The target was the bacterial ribonuclease VapC: MSWLLDTNVLSEPHQRTPNRKVMDWLDAQPEAEMFVCAITLGELQSGAARLPEGPKRRRLLNWLNNDLRQRFAGRILPVDERVSLAWGNLLAANWRQPLPTVDSLIAATALAHGLTLATRNTQDMARTGASLFNPWEE

The starting binder was a nanobody, numbered sequentially along its chain: EVQLVESGGGLVQPGGSLRLSCTASGMLLFIISMGWYRQAPGNQRELAATIKGYRDTNYADSVKGRFTISRDKNTVYLQMNSLKPEDTAVYYCHLSRLAGGLDEVDYWGQGTQVTVSS

Every structure and every effect on binding described here came from computation, not from experiment.

With L28F, R97D and D103I, the nanobody was predicted to form its complex less readily. In the parent, the backbone of Leu28 in CDR1 hydrogen-bonded to the target's Arg71. In CDR3, Arg97 grazed the target's Pro13 and Asp103 formed a salt bridge with its Lys56. Isoleucine cannot make that bridge, but the mutant could not be placed reliably, and no single substitution could be blamed.

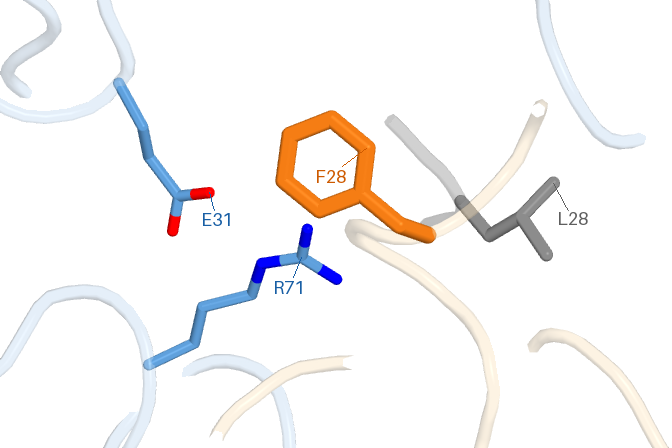
L28F overlaid on the parent's pose near target Glu31 and Arg71, with the old side chain gray, the new one orange and target residues blue. Throughout, dashed lines are the polar contacts of just the one model drawn; the text follows the consensus of the predictions, so the two can differ.

Predicted affinity declined from the parent's with Y54L and G100H. Tyr54 in CDR2 had rested against the target's Asp67 and Gln70, while Gly100 in CDR3 lightly touched its His14, Gln15 and Arg16. The binding orientation became uncertain, leaving open whether the lost ring or the added bulk mattered more.

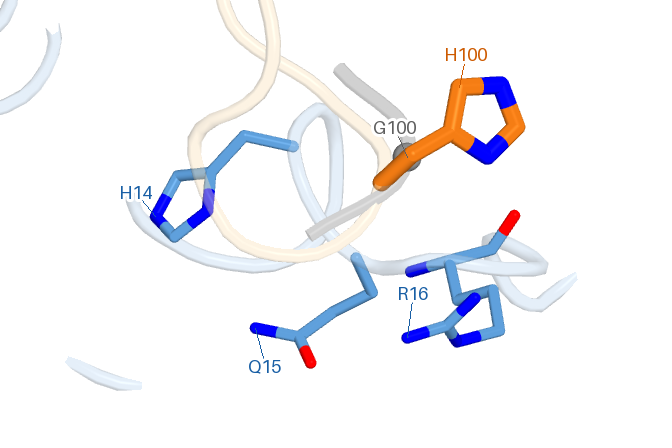
G100H beside target His14, Gln15 and Arg16.

F30Y with G101D was judged a gain in modelled binding, and this mutant became the parent. Phe30 in CDR1 had packed against the target's Leu10, His14, Leu60 and Trp63. Tyrosine kept most of that packing and added hydrogen bonds to the backbone of target Leu10 and Ser11, as its hydroxyl allows. In CDR3, Asp101 exchanged glycine's backbone bond to target His14 for a backbone bond and salt bridge to Lys56, while the binder's Asp103 lost its own bridge to that lysine. Either substitution could have supplied the gain.

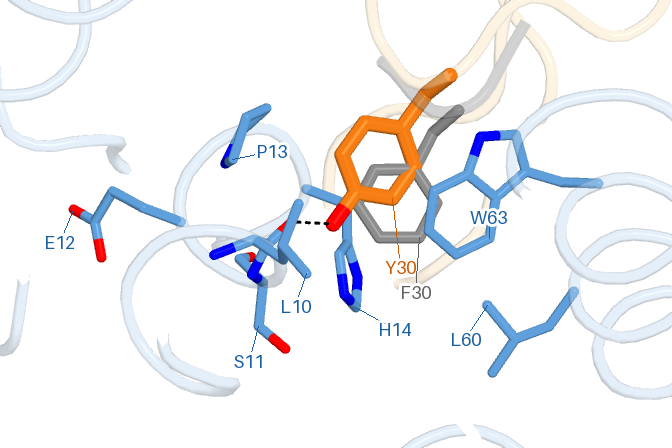
F30Y among target Leu10, Ser11, Pro13, His14, Leu60 and Trp63.

For L29E with R97F, the prediction was a large loss of affinity. The parent's Leu29 in CDR1 made a backbone hydrogen bond to target Trp63, and its Arg97 only brushed Pro13. No dependable model of the complex emerged. Placing a carboxylate in a largely nonpolar stretch of CDR1 may have been costly, though the loss of Arg97 could also have contributed.

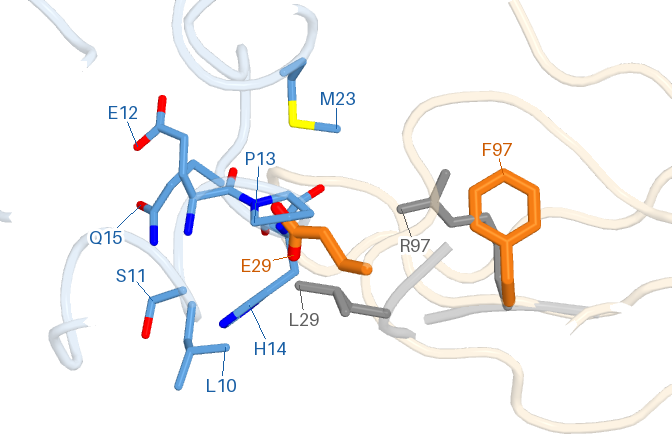
L29E and R97F overlaid on the parent's pose near target Leu10, Pro13, His14 and Met23.

A binder carrying Y54H and D101N was expected to associate about as readily as the parent. His54 kept the contact with target Gln70 but not Asp67. Asn101 gave up the salt bridge to target Lys56, yet still hydrogen-bonded to it, touched Arg16 and made backbone bonds with His14 and Gln15. A neutral polar group apparently could stand in for the charge.

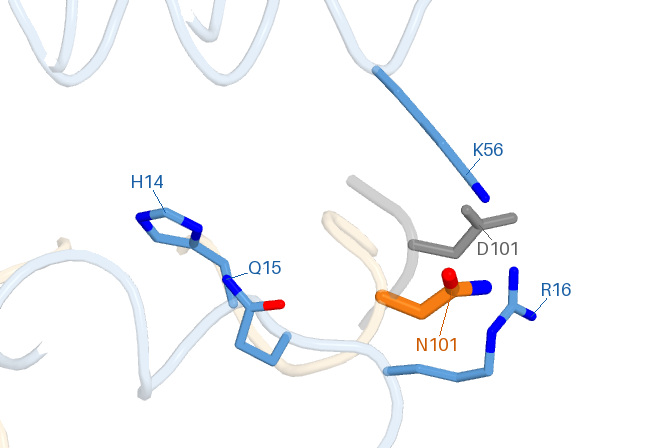
D101N with target His14, Gln15, Arg16 and Lys56.

Computed affinity improved with L28T, Y54F and A99G, and all three were carried forward. Thr28 preserved the backbone bond to target Arg71, Phe54 stayed against Gln70 while releasing Asp67, and Gly99 in CDR3 lay lightly on Pro13 and His14. The binder's Met27 gained packing against target Asp27, and its Lys73 left Glu31. These modest shifts did not clearly explain the improvement.

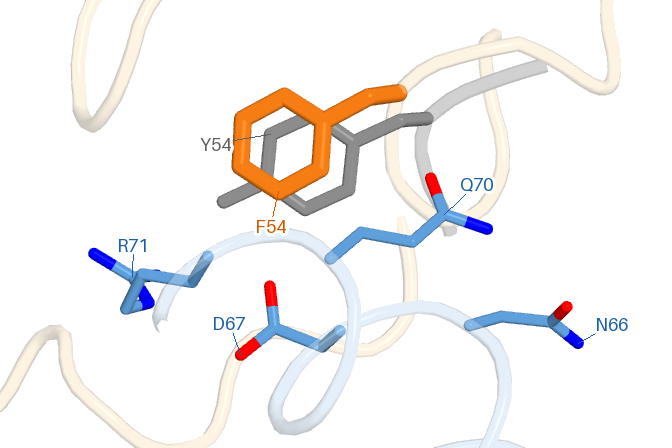
Y54F beside target Asn66, Asp67, Gln70 and Arg71.

The computed verdict on I32E with G53S was a heavy loss. Glu32 in CDR1 lay against target Arg59, as isoleucine had, but formed no salt bridge, and the binder's Glu104 lost its packing on that arginine. Ser53 in CDR2 made firmer contact with target Asn66 than glycine had. A carboxylate that sheds water without finding a partner is costly, which made Glu32 the likelier cause.

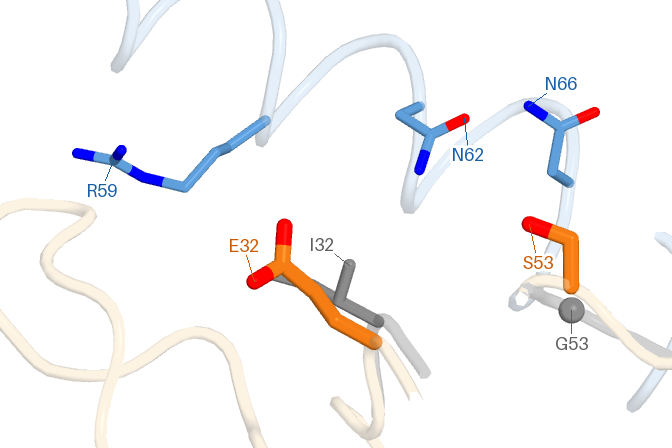
G53S and I32E with target Arg59, Asn62 and Asn66.

L29V alone was predicted to lose affinity. In the current parent, Leu29 packed against the target's Glu31, Met34 and Phe72, besides bonding through its backbone to Trp63. Valine held no lasting contact with the target. Nonpolar character was evidently not enough, and the shorter, β-branched side chain probably lacked leucine's reach and fit.

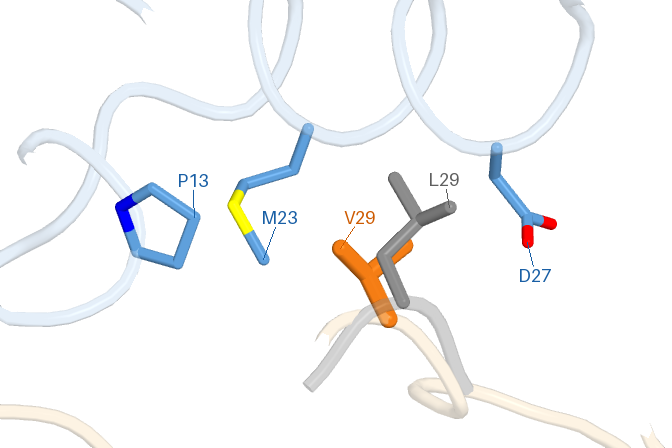
L29V, with the parent overlaid on the mutant's pose, near target Pro13, Met23 and Asp27.

Y30D with I31L made the modelled complex form less readily. Asp30 lost tyrosine's hydrogen bond to the target's Leu10 backbone and only skimmed Pro13, His14 and Trp63, where the ring had packed. Leu31, like isoleucine, stayed at the margin of target Trp63, Asp67 and Arg71. The loss most plausibly came from putting a small, charged group in a site suited to a ring.

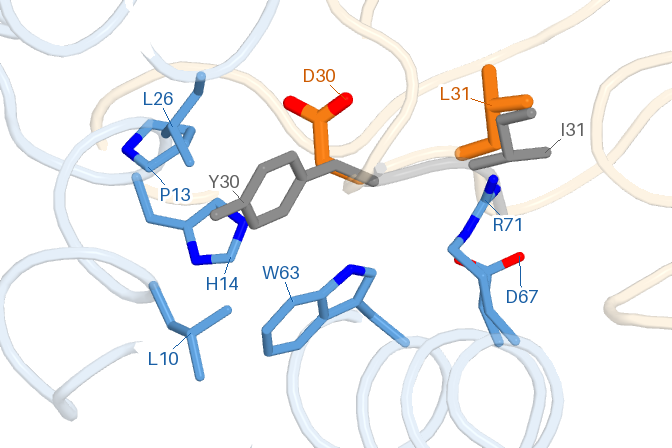
Y30D and I31L with target Leu10, Pro13, His14, Trp63, Asp67 and Arg71.

Predicted affinity also fell below the parent's with Y30F, N58E and D101G. Phe30 still packed on target Pro13, His14 and Trp63, but neither bonded to nor packed on Leu10. Gly101 kept the backbone bonds to target His14, Gln15 and Lys56 while losing the salt bridge. Residue 58 in CDR2 had no steady contact in either form. Two polar interactions had vanished together, so their costs could not be separated.

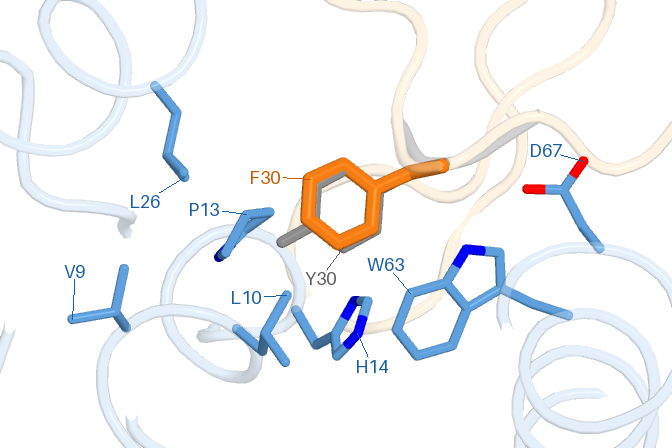
Y30F with target Leu10, Pro13, His14 and Trp63.

D101G with E104V was judged neutral for modelled binding. Gly101 again kept its backbone bonds without the bridge to target Lys56. Val104 in CDR3 packed on target Arg59 as glutamate had, although the binder's Asp103 lost a salt bridge to that arginine. Either both acidic side chains were dispensable, or a benefit from valine offset a cost from glycine.

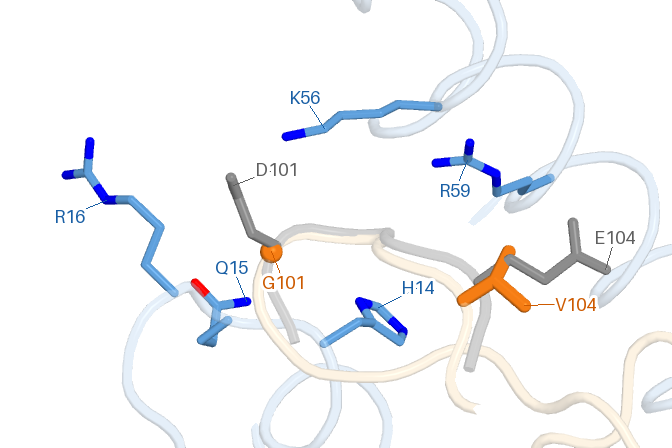
D101G and E104V with target His14, Gln15, Arg16, Lys56 and Arg59.

The prediction for Y30H was essentially no change in affinity. Histidine retained the hydrogen bond to the target's Leu10 backbone and the packing on Pro13 and Trp63, though not that on Leu10 and His14. This single substitution suggested that a smaller ring could serve, provided it could still donate the bond.

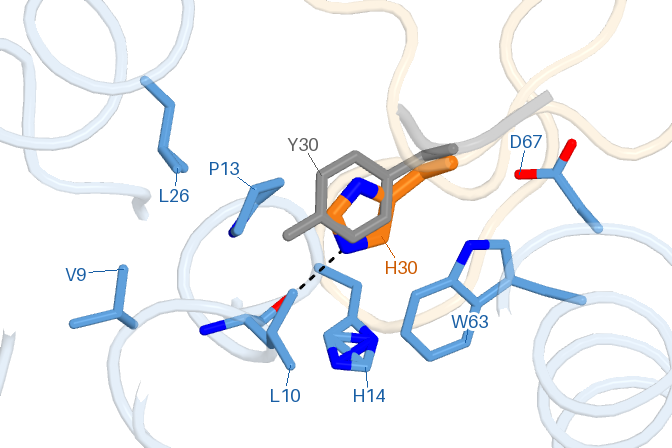
Y30H with target Leu10, Pro13, His14 and Trp63.

With G53S and E104V, the complex was expected to form more readily, and this mutant became the parent. Ser53 settled against target Asn66, which glycine had scarcely reached, and Val104 kept the packing on Arg59. The binder's Ile32 moved from target Arg59 to Trp63, and its Thr28 gained a hydrogen bond to target Arg71, although salt bridges to target Asp67 and Arg59 were lost. Neither substitution was tested alone, but serine's presence here strengthened the case against the earlier I32E.

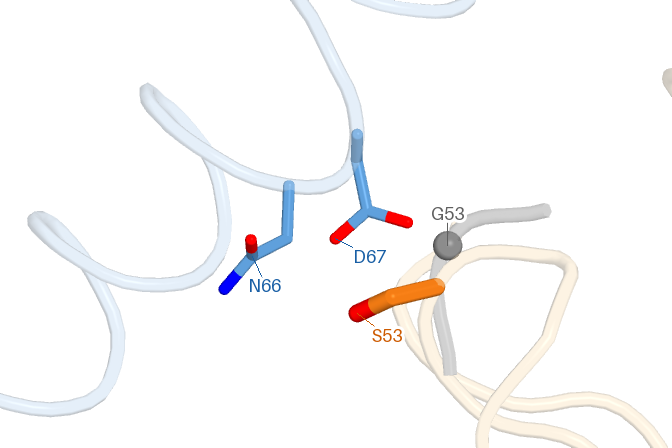
G53S beside target Asn66 and Asp67.

Computed affinity declined steeply with L29E and D103Q. The parent's Leu29 packed on target Glu31, Met34 and Phe72, and its Asp103 was again paired with Lys56. The mutant had no trustworthy binding orientation. Glutamate at 29 would have faced a like charge and two nonpolar side chains, and both mutants containing it fared poorly, though removing the salt bridge may have added to the damage.

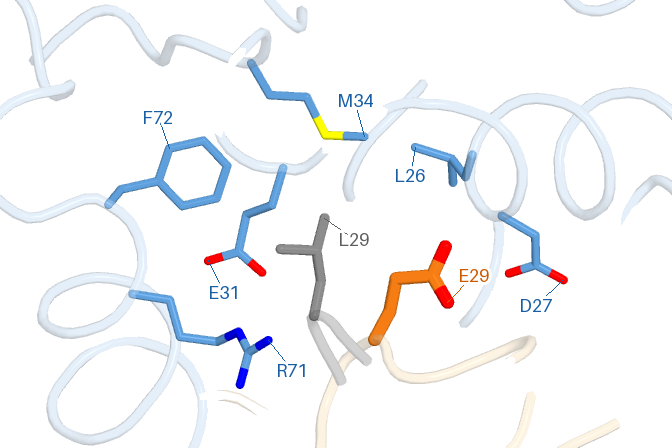
L29E overlaid on the parent's pose near target Glu31, Met34, Arg71 and Phe72.

The modelled verdict on Y30F with V104W was a large loss. Phe30 kept the ring contacts but again lacked the bond to the target's Leu10 backbone. Trp104 packed on target Arg59 like valine, gaining no new partner for its bulk. The binder's Met27 also left target Pro13, and its Thr28 lost a bond to target Arg71. The missing hydroxyl fitted the earlier pattern, but tryptophan's share remained unknown.

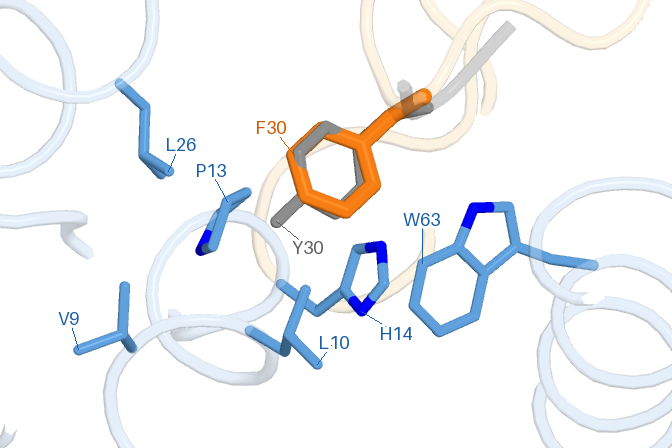
Y30F with target Val9, Leu10, Pro13, His14 and Trp63.

K52E was predicted to gain affinity and was retained. Neither lysine nor glutamate at this CDR2 position made steady contact with the target, so the effect appeared indirect. New hydrogen bonds joined the binder's Glu1 backbone to target Asp27 and its Ser53 to Asp67, while its Thr28 traded a bond to target Arg71 for one to Glu31. The charge reversal may have suited a site bearing several arginines, or adjusted the loop.

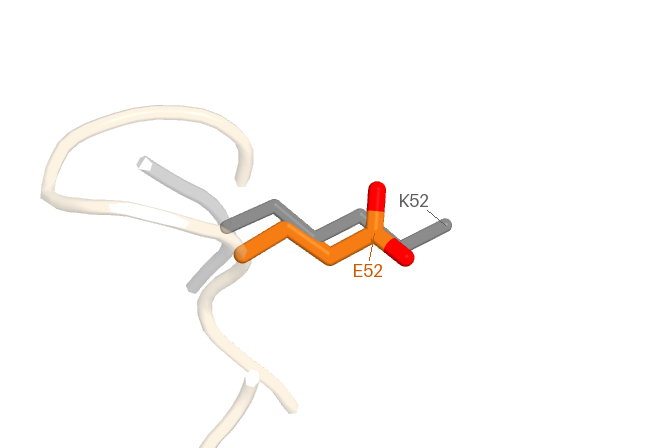
K52E, with no target residue close enough to be drawn.

After G99A and G100Y, the complex was expected to form about as readily as before, and the parent was kept. Ala99 touched target Pro13 and His14 as lightly as glycine had. Tyr100 preserved the backbone bond to Pro13 and added packing on Pro18. This edge of the interface seemed to accept a large ring without rewarding it.

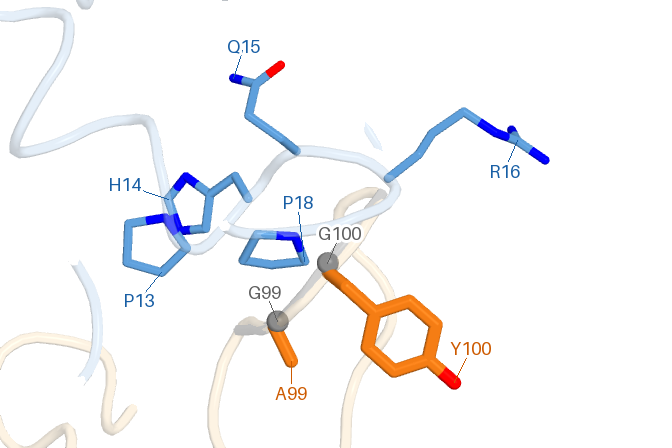
G100Y and G99A with target Pro13, His14, Gln15, Arg16 and Pro18.

The best design was therefore the K52E mutant, which also carried L28T, F30Y, G53S, Y54F, A99G, G101D and E104V. Its interface was modelled with confidence, and its predicted binding far exceeded that of the starting nanobody: EVQLVESGGGLVQPGGSLRLSCTASGMTLYIISMGWYRQAPGNQRELAATIESFRDTNYADSVKGRFTISRDKNTVYLQMNSLKPEDTAVYYCHLSRLGGDLDVVDYWGQGTQVTVSS

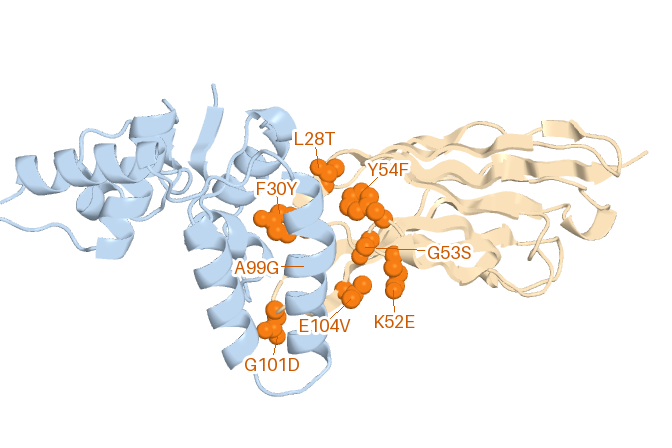
The final complex, with the target pale blue, the binder pale orange and side chains that differ from the start as orange spheres.

The predictions favored a binder anchored through CDR1. Position 30 called for a ring, tyrosine or histidine, able to pack on target Pro13 and Trp63 while hydrogen-bonding to the Leu10 backbone. Position 29 favored leucine against target Glu31 and Phe72, and isoleucine at 32 suited Trp63. In CDR2, the favored combination was glutamate at 52, serine at 53 against target Asn66 and Asp67, and phenylalanine at 54 on Gln70.

In CDR3, the models favored backbone bonds from positions 100 and 101 to target Pro13, His14 and Gln15, with Asp101 and Asp103 paired to Lys56 and valine at 104 against Arg59. The charge at 101 appeared negotiable. The binder's Leu98 and Leu102 packed on target His14 and Leu60 but were never varied. The predictions argued against valine at 29 and, less directly because other substitutions came with them, against acidic residues at 29, 30 or 32, phenylalanine at 30, tryptophan at 104 and replacement of Asp103.